# Side-chain replacements in a minibinder against a bacterial DGC domain-containing protein

The starting design is an 86-residue helical minibinder, modelled with its third helix lying across the helices and strands of its target, a bacterial DGC domain-containing protein.

Target sequence: MKLGILPCQGACNVGNMTSKVALKYVDNEKINMVCALGLPLGIEKIIDMAKQNDKFIALNGCPMKCSSKALDKVGITGYEEIVLTSDFGIEKKQKLQ

Starting design: SEKEIVDKVVDEGIDKLVDLKENGKPLPSPKEIVEFVKKKLKGFSTEQQQILIIHFHNIKIMVKNGFYEKEFIKELKEIVKDSVLN

A model of the two together, with the target as the first chain:
């Protein structure tokens, strides 16, 4: 079984937190960090690799839900959605913290 | 020491997630995870607390979906400890 994780990789503090956390998992052979830009760009190889995962975590920093929207766009459903601001009360800031 | 507290809290938190899953009991809500971390890491930086909260919820999702083999969990504990401290 393989787990996909898609951090939104946004420029704000909460976006950077999604990347910081997800990057810690990349050496684990059961966890695949998916390229955030490849999905909305429609890159077929990235989409095909993403679809090899049995489950996804859509790790969104804020309510724009860019990670979730990217998965929706390529027809990946049933992912677990996380929104750092809404789910954990983490404050979005204009600058990196 | 800071390292000793983080090691203990990470082990305790992840072991509790696996125990709840194995016993068919409800896994904690996002609010319960936040409260646990804020209590156990009282006095730690906001960033350290937030990093652990996110990891615990990610691991809750992993455990919920059957990703909790013993060796996998052992690796996750070390990943999370390193992430909080560094």
């Amino acid at each position: 079984m393989k787990l996909g994780i898609l951090p939104c990789q946004g420029a704000c503090n909460v976006g950077n937190m999604t990347s910081k956390v997800a990057l810690k998992y990349v050496d684990n052979e059961k966890i695949n960090m998916v390229c955030a830009l490849g999905l909305p760009l429609g890159i077929e190889k990235i989409i095909d690799m993403a679809k090899q995962n049995d489950k996804f975590i859509a790790l969104n920093g804020c309510p724009m839900k860019c990670s979730s929207k990217a998965l929706d766009k390529v027809g990946i459903t049933g992912y677990e959605e996380i929104v750092l601001t809404s789910d954990f009360g983490i404050e979005k800031k204009q600058k990196l913290q | 020491s800071e390292k000793e507290i983080v090691d203990k809290v990470v082990d305790e938190g992840i072991d509790k997630l696996v125990d709840l899953k194995e016993n068919g009991k409800p896994l904690p809500s996002p609010k319960e995870i936040v409260e646990f971390v804020k209590k156990k890491l009282k006095g730690f930086s906001t960033e350290q607390q937030q990093i652990l909260i996110i990891h615990f919820h990610n691991i809750k999702i992993m455990v919920k979906n059957g990703f909790y083999e013993k060796e996998f969990i052992k690796e996750l504990k070390e990943i999370v400890k390193d992430s909080v401290l560094n």

Binder helix 3 covers a largely nonpolar surface that includes target M17, V21, Y25, I57 and F88. Helix 2 meets target D87 and F88 on one flank, while helix 4 rests against target K24, Y25 and N28 on the other. All structures and binding effects are computed, and none has been measured experimentally.

## Trial 1: P30L

If P30L is made, the binder is predicted to bind far worse than the starting design, which remains the running best. Leucine keeps proline's contacts with target D87 and F88, but binder V34 loses target F88, and binder Q50 and I54 lose target M17. The bulkier residue in helix 2 may displace its neighbours from the surface.

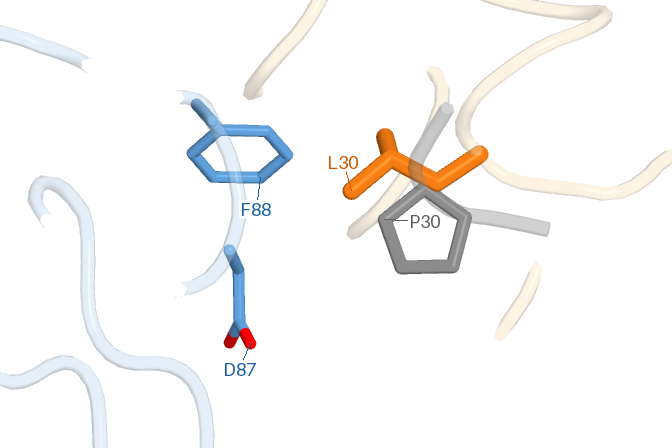
P30L beside target D87 and F88, with the old side chain gray, the new one orange and target residues blue. In every panel, a dashed line is a polar contact in that particular model; the description keeps to bonds found in a majority of the models.

## Trial 2: I54E+K64E+S83Q

The I54E+K64E+S83Q change seems to hurt predicted binding greatly and is dropped. The variant cannot be placed reliably, so only the old contacts offer clues. Binder I54 sits among target M17, V21, L84, F88 and I90, where burying a charge is probably costly. K64E turns a salt bridge with target E80 into potential repulsion, and S83Q alters a contact with target K24. Their effects cannot be separated.

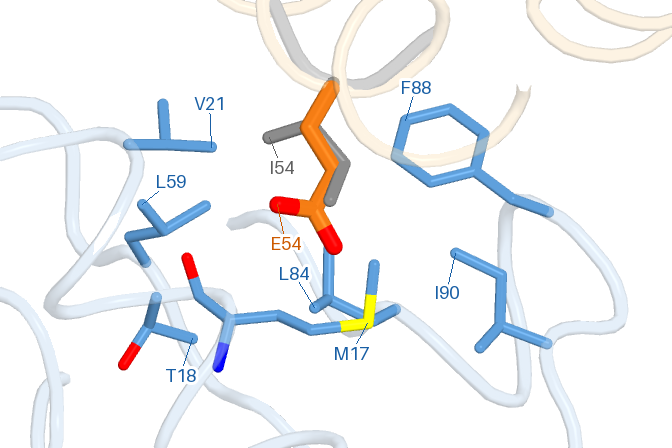
I54E, with the variant laid onto the earlier design's pose, among target M17, V21, L84, F88 and I90.

## Trial 3: E47Y

The E47Y variant is predicted to bind better and becomes the running best. Binder E47, in helix 3, forms a salt bridge with target K20, whereas tyrosine lies against both K20 and M17. Covering methionine and the hydrocarbon stem of lysine with a ring is apparently worth more here than the charge pair.

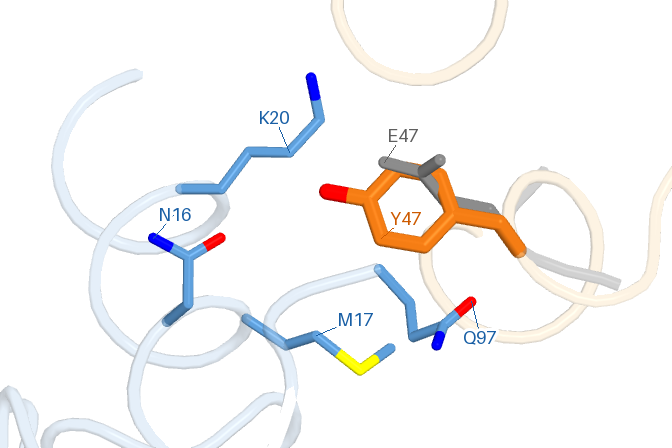
E47Y with target N16, M17, K20 and Q97.

## Trial 4: Q50H+H57S+I59V

If Q50H+H57S+I59V is made, the binder is expected to bind better, and all three helix 3 replacements are carried forward. Position 50 keeps target I90 but leaves M17, position 57 keeps target F88 but leaves I82, and position 59 has no lasting contact either way. Binder I51 gains target M17 and V21, and binder P30 picks up target D87, while binder I54 loses target F88. The helix may settle more favorably, though no single replacement can be credited.

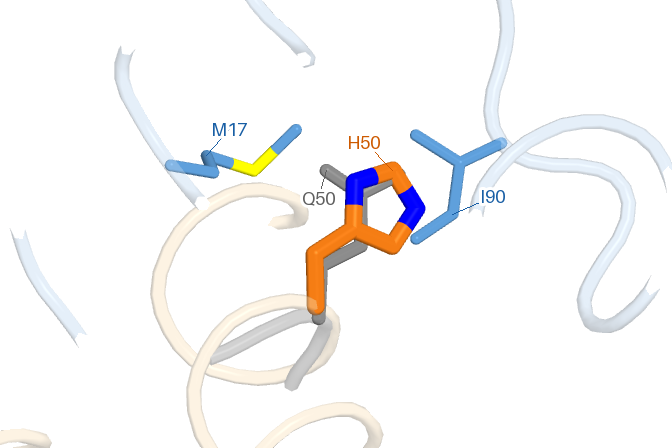
Q50H with target M17 and I90.

## Trial 5: E71K

The E71K change seems to do nothing to predicted binding and is not kept. Neither side chain at this helix 4 position steadily engages the target, which probably explains why reversing the charge is tolerated.

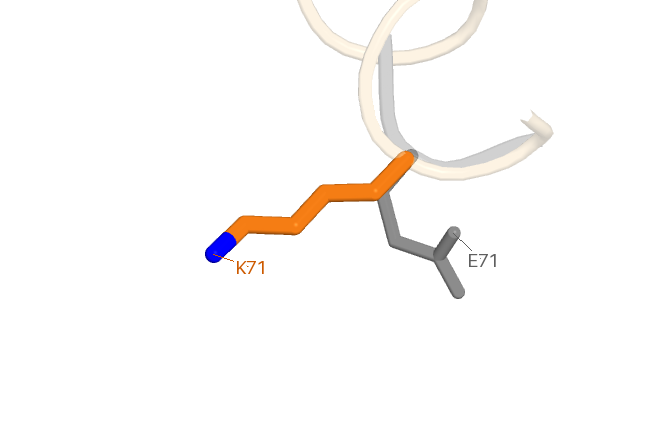
E71K, with no target residue near enough to draw.

## Trial 6: H50E

The H50E variant binds about as well in the model, so the running best keeps histidine. Glutamate retains target I90 and adds M17, while binder I51 loses target M17 and V21. The gain and losses may cancel.

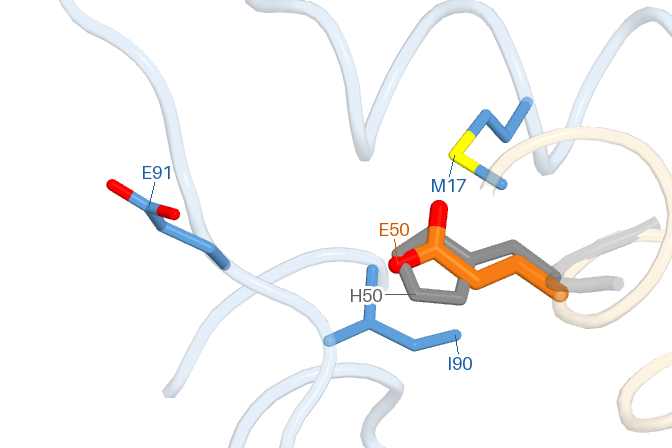
H50E with target M17, I90 and E91.

## Trial 7: Y47N+M62I

If Y47N+M62I is made, predicted binding worsens, and the running best stands. Binder Y47 rests against target M17, K20 and Q97, but asparagine only grazes the first two. Isoleucine at 62 keeps target L3 and I31 without reaching Y25. Binder H55 also loses its packing and hydrogen bond with Y25. Thinner coverage at both sites along helix 3 is a plausible cause.

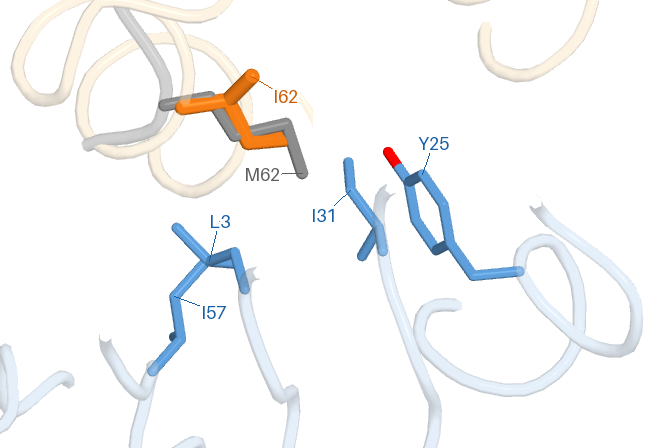
M62I with target L3, Y25, I31 and I57.

## Trial 8: N58P+N65M+S83A

The N58P+N65M+S83A change seems to hurt modelled binding severely and is discarded. Proline still touches target Y25 but gives up asparagine's hydrogen bond to it and the contact with target I57. Binder M65 trades a hydrogen bond with target E80 for packing against M1 and L3, and binder A83 stays on target K24. Proline lacks a backbone amide hydrogen and may distort helix 3, which would fit binder Y47 losing target M17 and K20, but its effect is not isolated.

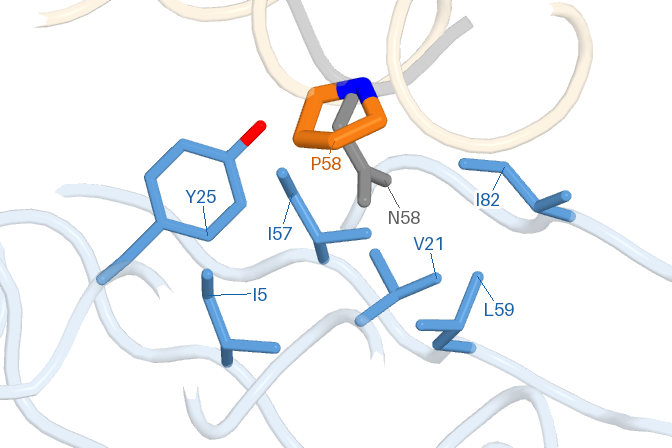
N58P with target I5, V21, Y25 and I57.

## Trial 9: E75Y

The E75Y variant is predicted to bind about as well and is not adopted. Binder E75, in helix 4, hydrogen-bonds to target N28. Tyrosine instead bonds to the backbone of target K24, Y25 and D27 and leans on D27 and N28. The contacts do not explain why this broader engagement brings no gain.

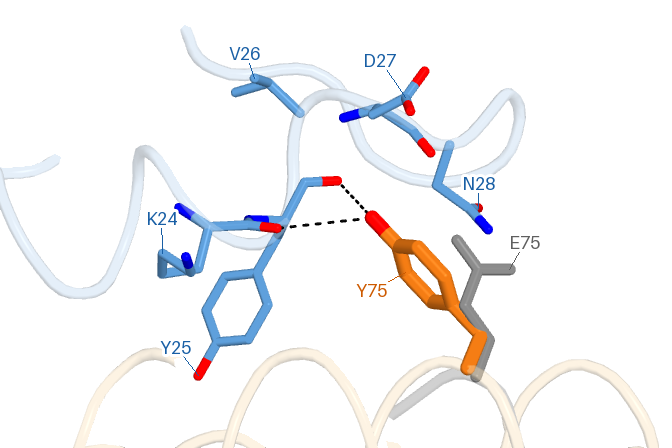
E75Y with target K24, Y25, D27 and N28.

## Trial 10: I51V+S57A+F67S

If I51V+S57A+F67S is made, the binder is computed to bind worse, leaving the running best unchanged. Binder I51 covers target M17, K20 and V21, whereas valine only brushes M17 and V21. The binder's loop residue F67 covers target M1, K2 and L3, whereas serine scarcely reaches M1. Alanine at 57 preserves the contact with target F88. Lost nonpolar bulk at 51, 67 or both is the likely cost.

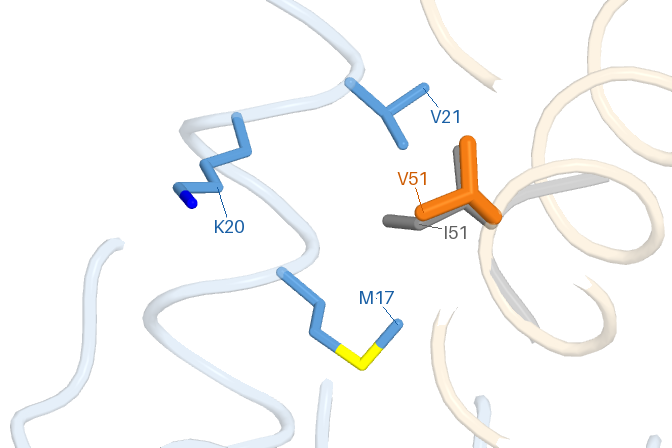
I51V with target M17, K20 and V21.

## Trial 11: S57R

The S57R change seems to hurt predicted binding sharply and is rejected. Arginine keeps target F88 and adds I82, while binder I51 loses target V21. A long, charged side chain probably fits poorly against these nonpolar residues, even though it touches more of them than serine does.

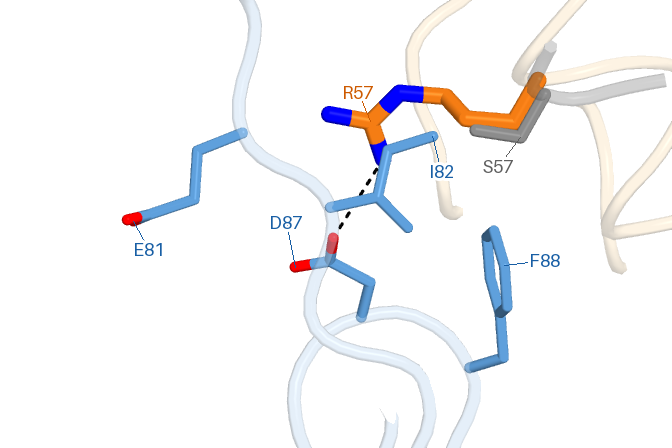
S57R with target E81, I82, D87 and F88.

## Trial 12: E4N+E75D

The E4N+E75D variant is predicted to bind better and becomes the running best. Position 4, in helix 1, has no persistent target contact, and aspartate at 75 preserves the hydrogen bond to target N28. The shorter side chain may sacrifice less flexibility in forming that bond, but the contacts do not show which replacement helps or why.

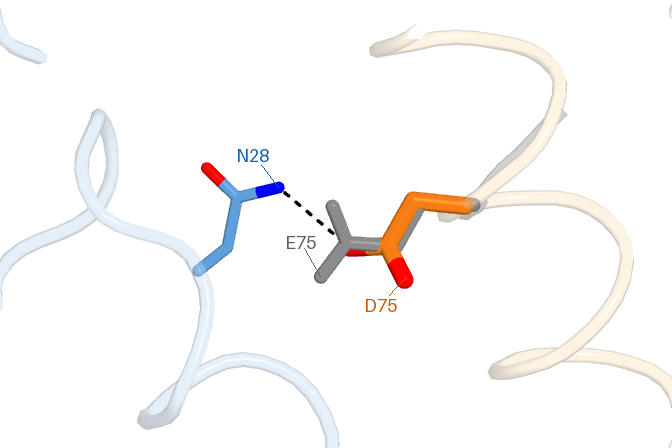
E75D with target N28.

## Trial 13: K64R+F67M+E69D

If K64R+F67M+E69D is made, the binder is expected to bind about equally well, so the running best stays. Binder R64 and D69 preserve the salt bridges to target E80 and K30, respectively. Methionine at 67 keeps target M1 and L3 and exchanges K2 for K30. Conserving charge and nonpolar character appears sufficient at this edge.

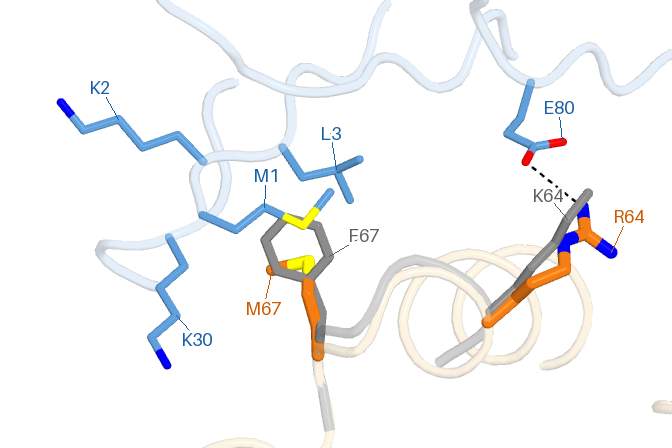
F67M and K64R with target M1, K2, L3, K30 and E80.

## Trial 14: S57N

The S57N change seems to leave computed binding much the same and is not retained. Asparagine touches target F88 as serine does, and binder I54 regains F88. Together with the arginine result, this suggests that position 57 suits compact, uncharged residues.

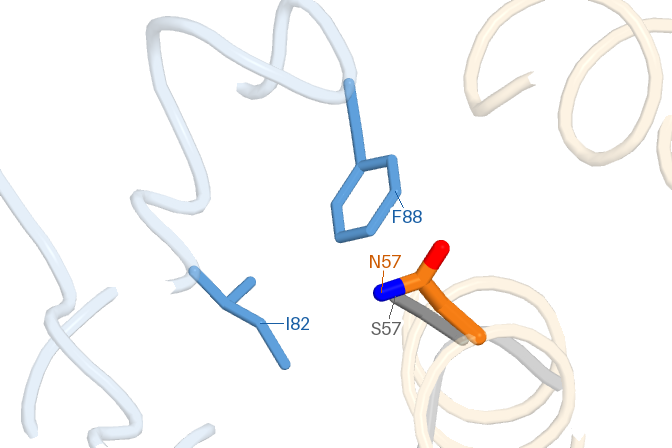
S57N with target I82 and F88.

## Trial 15: F72Y+L76A+D82Y

The F72Y+L76A+D82Y variant is predicted to bind far worse and is set aside. Position 72 keeps target K30 but loses N28 and I31, alanine at 76 no longer reaches target Y25, and tyrosine at 82 forfeits the salt bridge to target K24. Binder N58 also parts from target Y25. These helix 4 replacements probably loosen the whole flank, although their individual shares are unknown.

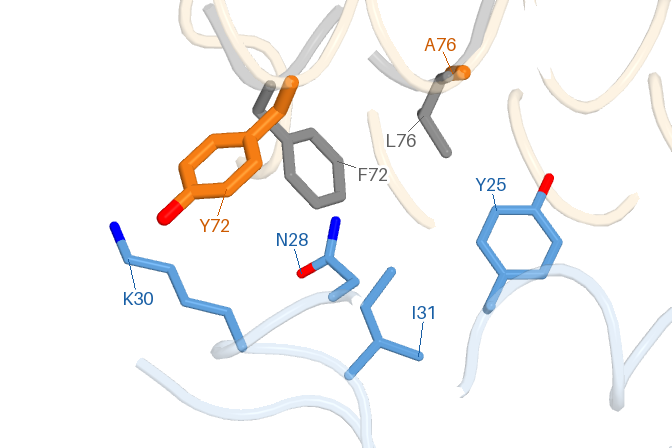
F72Y and L76A with target Y25, N28, K30 and I31.

## Trial 16: N58M+M62W

If N58M+M62W is made, modelled binding is about equal, and the pair is not carried forward. Methionine at 58 gives up the hydrogen bond to target Y25 but adds I5 and V21, and tryptophan at 62 adds target I5 and I57. Meanwhile, binder I51 loses target M17 and V21, and binder I54 loses target L59. The added packing may simply offset these losses.

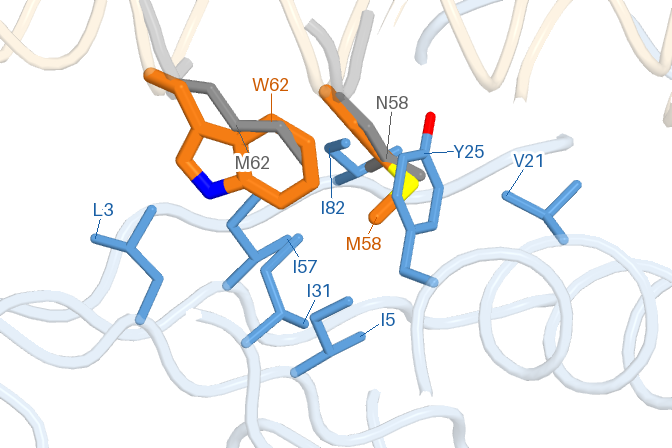
N58M and M62W with target L3, I5, V21, Y25, I31 and I57.

## The final design and the target's preferences

The overall best is the trial 12 design, E4N+E47Y+Q50H+H57S+I59V+E75D. It is predicted to bind far better than the start, with a confidently modelled interface.

Final design: SEKNIVDKVVDEGIDKLVDLKENGKPLPSPKEIVEFVKKKLKGFSTYQQHILIIHFSNVKIMVKNGFYEKEFIKDLKEIVKDSVLN

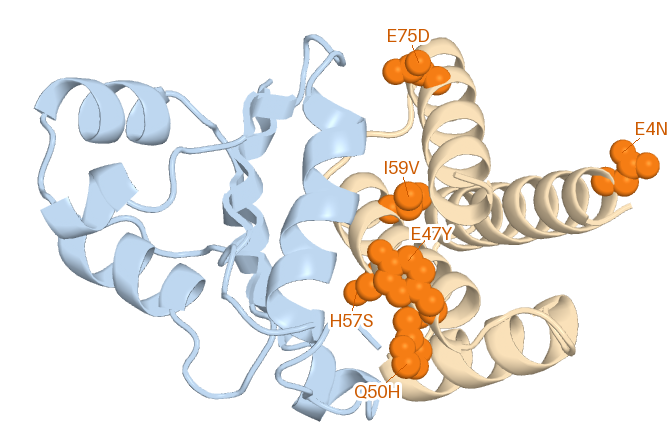
The final complex, with the target pale blue, the binder pale orange and side chains that differ from the start as orange spheres.

The predictions favor a helix 3 with a nonpolar core of I51, I54, I61 and M62, extended by tyrosine at 47 over target M17 and K20. Binder H55 and N58 hydrogen-bond to target Y25, although larger nonpolar residues at 58 and 62 together do about as well. Position 57 suits a compact, neutral side chain.

On the flanks, the favored designs keep proline at 30, a sizeable nonpolar residue at 67, and F72 and L76 against target I31 and Y25, respectively. They pair a positive residue at 64 with target E80, negative residues at 69 and 82 with target K30 and K24, and a hydrogen-bonding residue at 75 with target N28.

The predictions disfavor leucine at 30 and arginine at 57. Combined replacements also argue, less specifically, against charge at 54, proline within helix 3, and trimming the side chains at 47, 51, 67 or 76.